Engineer: The target is an Arm DNA-binding domain-containing protein from Gammaproteobacteria: MAITDAWLRATQGKPYKGKPEVTHRDGLGVRVSPKGKITWIYRVIYLSKPIKMKLGEYPAMKMRDALRERDKKAELVMLGVDPRVGVNLS

The starting nanobody, numbered sequentially along its chain, is: QVQLQESGGGLVQAGGSLRLSCAASGTTSRRVVPGWYRQAPGKERELVAGILYLGMTIYADSVKGRFTISRDNAKNTVYLQMNSLKPEDTAVYYCAVYARGLIIFGDFDRYWGQGTQVTVSS

Modelled complex:
Amino acid sequence: MAITDAWLRATQGKPYKGKPEVTHRDGLGVRVSPKGKITWIYRVIYLSKPIKMKLGEYPAMKMRDALRERDKKAELVMLGVDPRVGVNLS
Amino acid sequence: QVQLQESGGGLVQAGGSLRLSCAASGTTSRRVVPGWYRQAPGKERELVAGILYLGMTIYADSVKGRFTISRDNAKNTVYLQMNSLKPEDTAVYYCAVYARGLIIFGDFDRYWGQGTQVTVSS
């Protein structure tokens, strides 16, 4: 299942009765509150354990931004770094 | 299939400098994220420095300000400039790359070099 821009616009800030978490792809998805607050979530395996982290909130963070943040976190995992902790990127 | 060859290791006095090189050969159609790692006797291998796909760099706290990772894409080579070396930096240094896209399960192909010894005398 893939999340679309149209769905995000239609869902944001409105009463929501759907699934509390909706998957996009490759570990990216959203959490949606009953009042339609949309939070970008990334799920990945790190050191053999599933982990989950918040990337940001829609609409301040759009799909394109969420994909970029997901990519950064994934590359930290590939290097062996915990993506949930802050790192100084140069 | 990717093959990595490290060079530039050796014996150096404390306070000195070395530049490590990691030349890559072979083919991949996938995004690569290169890194330098080191392993001292009796210790686990640790990340020293890495380059994310968009060029951002990351360093272990113990080497920040002293080591610099860089790459030359035309030569398929990754460098580690090591300045102000300390005896604690003594280790076998390995370069590694992974050649796979985004992975939610953490399993990916990582390619390692054979390692190059760096010895820092007091």

Analyst: All structures and effects on binding here are computational predictions, not measurements.

Engineer: The first candidate is G50Y+G106R. What happens?

Analyst: Binder G50 in CDR2 grazes target L79, and G106 in CDR3 grazes target I45. The pair ranks far worse, with no reliable bound arrangement. Glycine has no side chain, so either site may lack room for a large one.

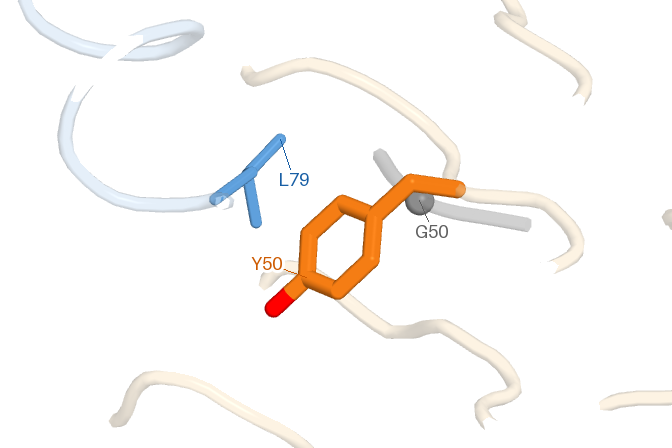
G50Y is shown near target L79, with the old residue gray, the new one orange and the target blue. In every panel, a dashed line is a polar contact in that particular model; the text counts only contacts that most of the models share.

Engineer: What about L52I+Y53S in CDR2?

Analyst: Binder L52 rests against target E75 and L89, while Y53 makes a backbone hydrogen bond to E75. This candidate ranks better and becomes the best design so far. I52 keeps only the E75 contact, but S53 adds a second hydrogen bond to E75, and binder I58 picks up target L79. A small hydroxyl plausibly suits that acidic helix residue, though the two replacements share the credit.

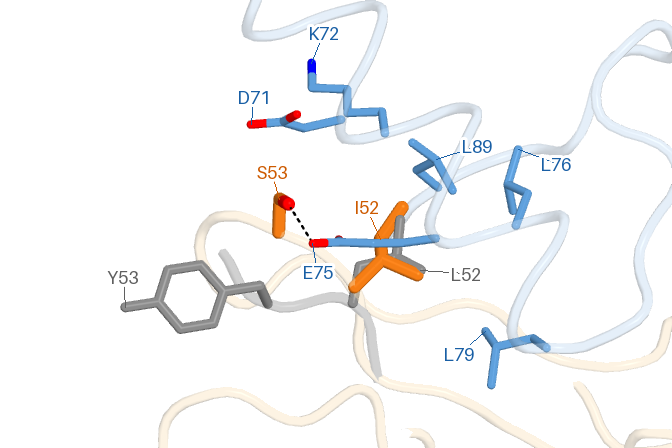
L52I+Y53S is shown with target K72, E75, L79 and L89.

Engineer: How does G35F+I104W+F108K fare?

Analyst: Binder G35 in CDR1 skims target L79. In CDR3, I104 lies against target D26 and G27, and F108 against target M78. The candidate underperforms badly in silico and has no dependable pose. The new rings could crowd the interface, or lysine could be a poor partner for the greasy methionine.

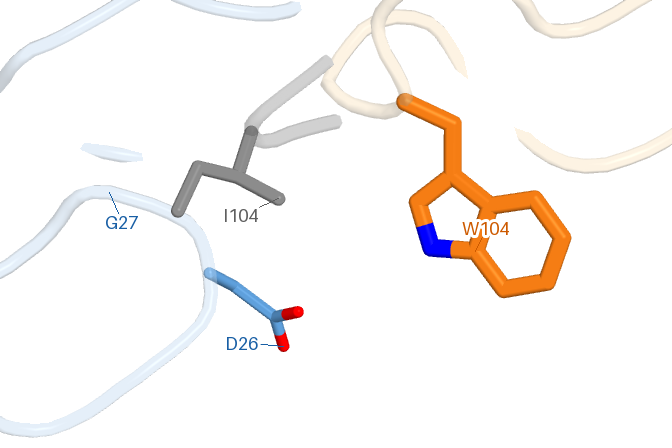
I104W is laid onto the earlier design's pose beside target D26 and G27.

Engineer: And R110W alone?

Analyst: Binder R110 in CDR3 has only marginal contact with target M78 at this point. Tryptophan is predicted to diminish binding, and the placement becomes uncertain. In the starting design, the arginine hydrogen-bonds to the M78 backbone, so a long, flexible donor may fit here better than a rigid ring.

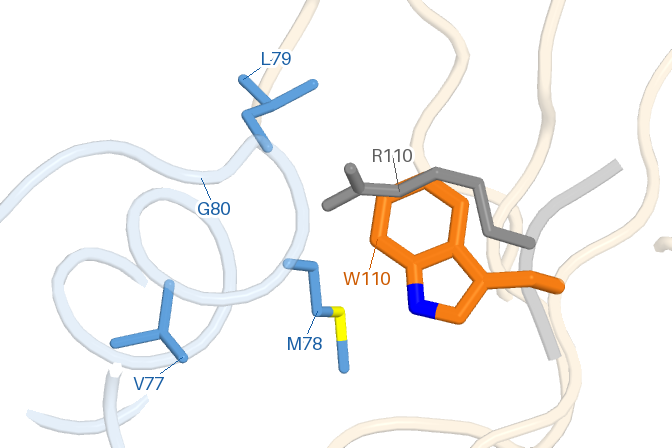
R110W is shown beside target V77, M78, L79 and G80.

Engineer: What does I104P do?

Analyst: It replaces the binder isoleucine lying against target D26 and G27. The ranking is about level, so I104 stays. Proline keeps both contacts, while binder I52 gains target K72 and binder R100 forms a salt bridge with target E75. Extra contacts evidently need not improve a design.

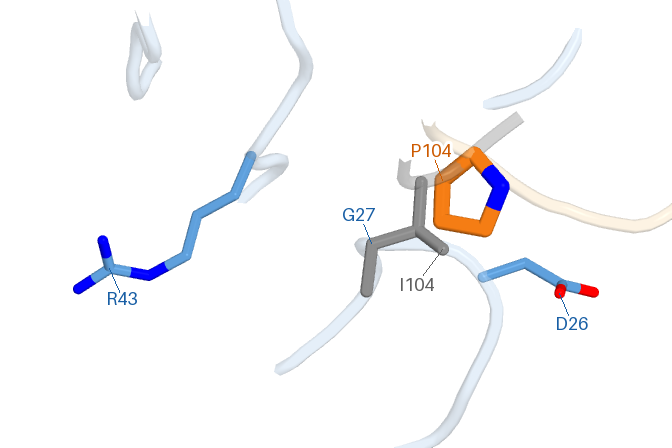
I104P is shown with target D26, G27 and R43.

Engineer: Next comes G35L+Y59N.

Analyst: Binder G35 only brushes target L79, as Y59 in CDR2 does target S90. Together the replacements rank far worse, and no trustworthy complex emerges. Enlarging G35 again coincides with a large drop, which hints at tight space, but losing the tyrosine could also matter.

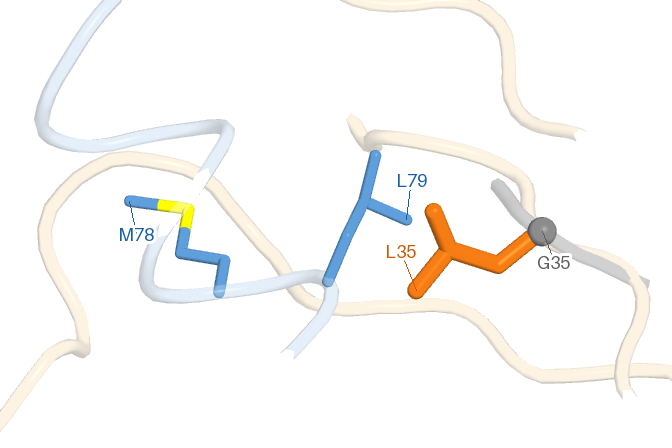
G35L is laid onto the earlier design's pose near target M78 and L79.

Engineer: What about I52L+F108Y?

Analyst: Binder I52 meets target E75, and F108 meets target M78. Predicted binding is essentially unchanged, and neither replacement is kept. L52 regains target L89, and Y108 still covers M78, as expected of such a similar ring.

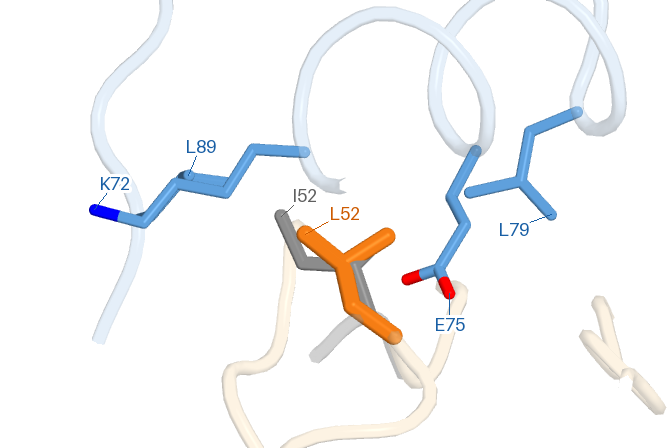
I52L is shown with target K72, E75, L79 and L89.

Engineer: And F108Y within I58L+Y98P+F108Y?

Analyst: Binder I58 in CDR2 nestles against target L76, L79 and V87, while Y98 and F108 in CDR3 both contact target M78. This candidate outperforms the best design so far in silico, and all three replacements carry forward.

L58 now touches target L79 and L89, P98 keeps M78, and Y108 spans V77 and M78. Binder D107 gains a hydrogen bond to the target S48 backbone, binder R31 leans on target E75, and binder M56 reaches target S90. Proline may help shape CDR3 around this hydrophobic patch, but no single replacement can be credited.

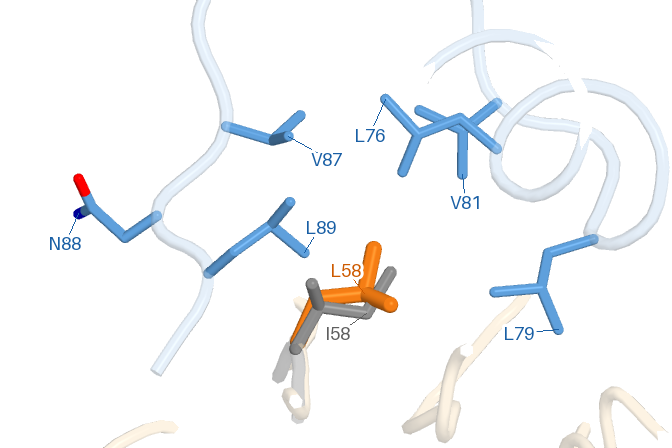
I58L is shown among target L76, L79, V81, V87 and L89.

Engineer: How does I52L do alone on that background?

Analyst: Binder I52 now contacts target K72, E75 and L89. Restoring leucine is predicted to boost binding, giving a new best design so far. L52 keeps E75 and L89, binder L58 trades target L79 for V87, binder I104 gains target G27, and binder D107 gains target L47. Binder M56 and T57 lose contacts with target S90.

Leucine branches farther from the backbone and may fit the revised surroundings better. It made no difference when paired with F108Y earlier, so context seems to matter.

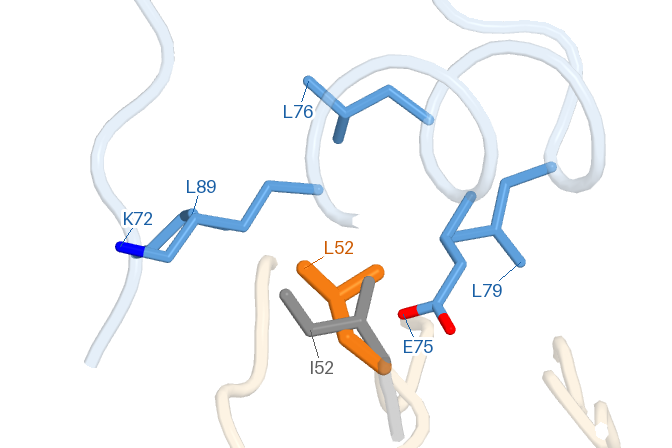
I52L is shown with target K72, E75, L76, L79 and L89.

Engineer: What happens with V33Y?

Analyst: Binder V33 in CDR1 sits against E75, M78 and L79 on the target helix. Tyrosine ranks far worse and leaves the docking unresolved. Valine probably fills a snug space where an aromatic ring cannot fit.

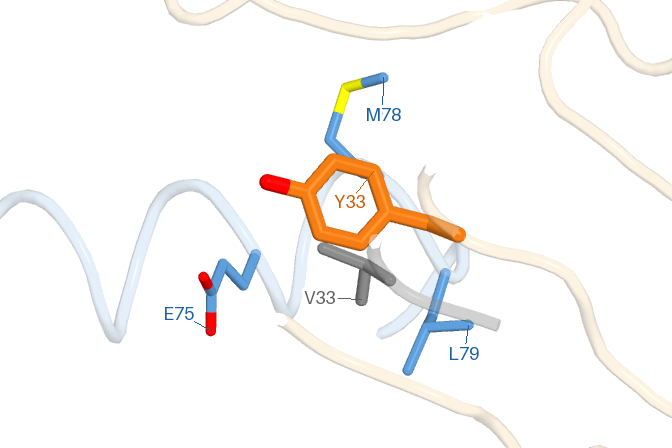
V33Y is shown against target E75, M78 and L79.

Engineer: How about L52E+M56Y+D107Y?

Analyst: Binder L52 touches target E75 and L89, and M56 touches target K72 and L89. Binder D107 lies along target Y46 and L47 and hydrogen-bonds to L47 and S48. The combination is predicted to diminish binding sharply, with no credible pose. E52 would put a negative charge beside target E75, and Y107 could disrupt the hydrogen bonds, though the causes cannot be separated.

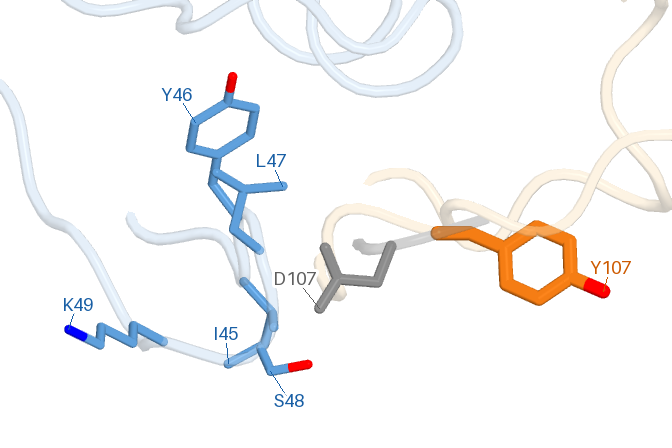
D107Y is laid onto the earlier design's pose along target I45 through K49.

Engineer: What does I103T+I104L change?

Analyst: Binder I103 in CDR3 lightly touches target Y42 and V44, and I104 contacts target D26 and G27. The candidate ranks about the same and is set aside. T103 has no consistent partner, and L104 keeps only D26. Binder Y108 gains a hydrogen bond to the target I45 backbone, while binder V33 loses target M78 and binder D107 loses target L47. Neither isoleucine appears essential.

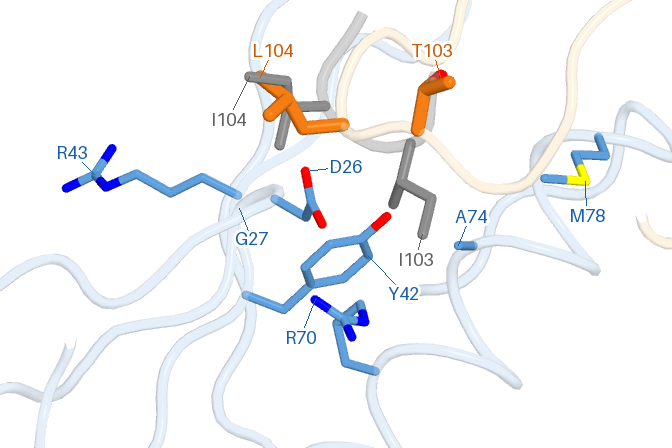
I103T+I104L is shown with target D26, G27, Y42 and M78.

Engineer: And M56E+I104S?

Analyst: Binder M56 lies against target K72 and L89, and I104 against target D26 and G27. The pair ranks better and is adopted as the best design so far. E56 only skirts target K72, L89 and S90, S104 just grazes D26, and binder D107 loses target L47. The contacts do not explain the gain. Polar side chains may suit these edges, and glutamate may be attracted to K72, but no salt bridge appears.

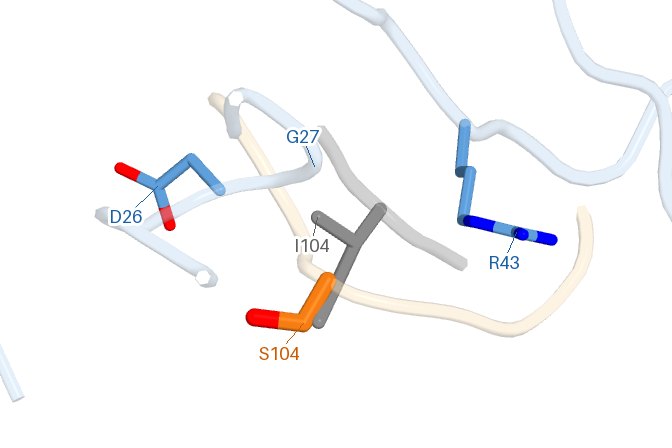
I104S is shown near target D26, G27 and R43.

Engineer: What about L52N+E56Q?

Analyst: Binder L52 contacts target E75 and L89, while E56 sits loosely near target K72, L89 and S90. This candidate underperforms in silico. N52 keeps both contacts and hydrogen-bonds to E75, Q56 settles against L89 and S90, and binder F105 gains target G27. However, binder S53 loses both hydrogen bonds to E75, and binder R31 loses target M78. Asparagine may compete with serine for E75, and removing the charge at binder position 56 may also cost something.

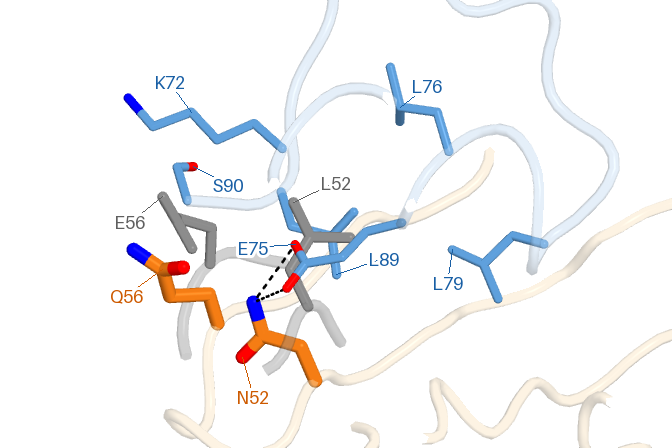
L52N+E56Q is shown with target K72, E75, L89 and S90.

Engineer: How does R31Y+G35P fare in CDR1?

Analyst: Binder R31 forms salt bridges with target D71 and E75 and touches M78, while G35 skims target L79. The candidate ranks far worse, without a convincing bound arrangement. Tyrosine cannot supply the salt bridges, and proline may distort the binder's strand, so either could be responsible.

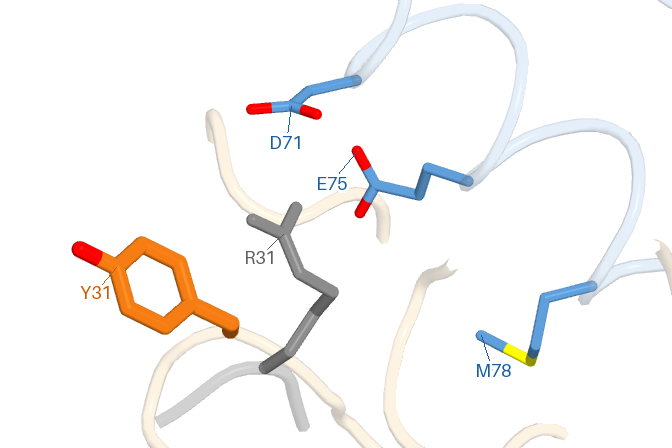
R31Y is shown with target D71, E75 and M78.

Engineer: What happens with G55S+R110I?

Analyst: Binder G55 in CDR2 brushes target S90, and R110 hydrogen-bonds to the target M78 backbone. The pair is predicted to diminish binding greatly. S55 still brushes S90, but I110 only grazes M78, and its side chain cannot donate a hydrogen bond. Binder R31 also loses M78, and binder L102 loses target D26 and R70. Together with R110W, this suggests the arginine matters, although G55S may contribute.

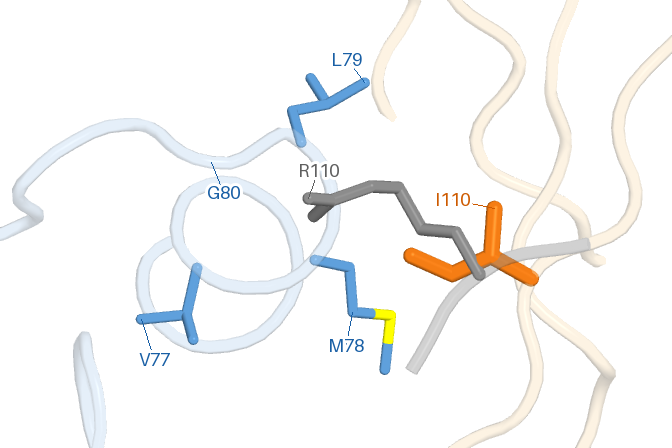
R110I is shown beside target V77, M78, L79 and G80.

Engineer: Which design comes out best overall?

Analyst: It carries Y53S+M56E+I58L+Y98P+I104S+F108Y, ranks far better than the start and has a confidently predicted interface. Its sequence is: QVQLQESGGGLVQAGGSLRLSCAASGTTSRRVVPGWYRQAPGKERELVAGILSLGETLYADSVKGRFTISRDNAKNTVYLQMNSLKPEDTAVYYCAVPARGLISFGDYDRYWGQGTQVTVSS

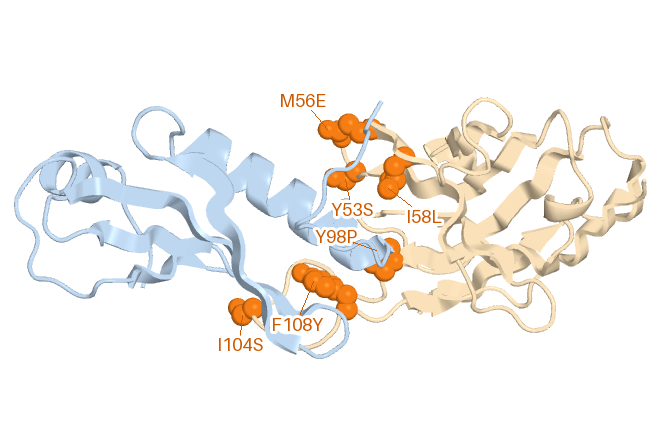
The final complex shows the target in pale blue, the binder in pale orange and the changed side chains as orange spheres.

Engineer: What does this target want from a binder?

Analyst: The predictions favor a close fit along the target helix from D71 to L79. Its acidic residues suit a positive binder R31, which pairs with D71 and E75, and a small binder S53, which hydrogen-bonds to E75. Target M78 and L79 suit hydrophobic cover from binder V33, L47, P98 and Y108, with their backbones accepting hydrogen bonds from binder R110 and Y37, respectively.

On the flanks, binder L52 and L58 cover target L89, binder T57 pairs backbones with target S90, binder D107 hydrogen-bonds to target S48, and binder L102 meets target D26 and R70. Binder positions 56 and 104 accept polar residues.

The clearest things to avoid are a large ring at binder position 33 and the loss of R110. On weaker evidence from combined replacements, the predictions also favor keeping binder R31, D107, a hydrophobic residue at 52, and the glycines at 35, 50 and 106.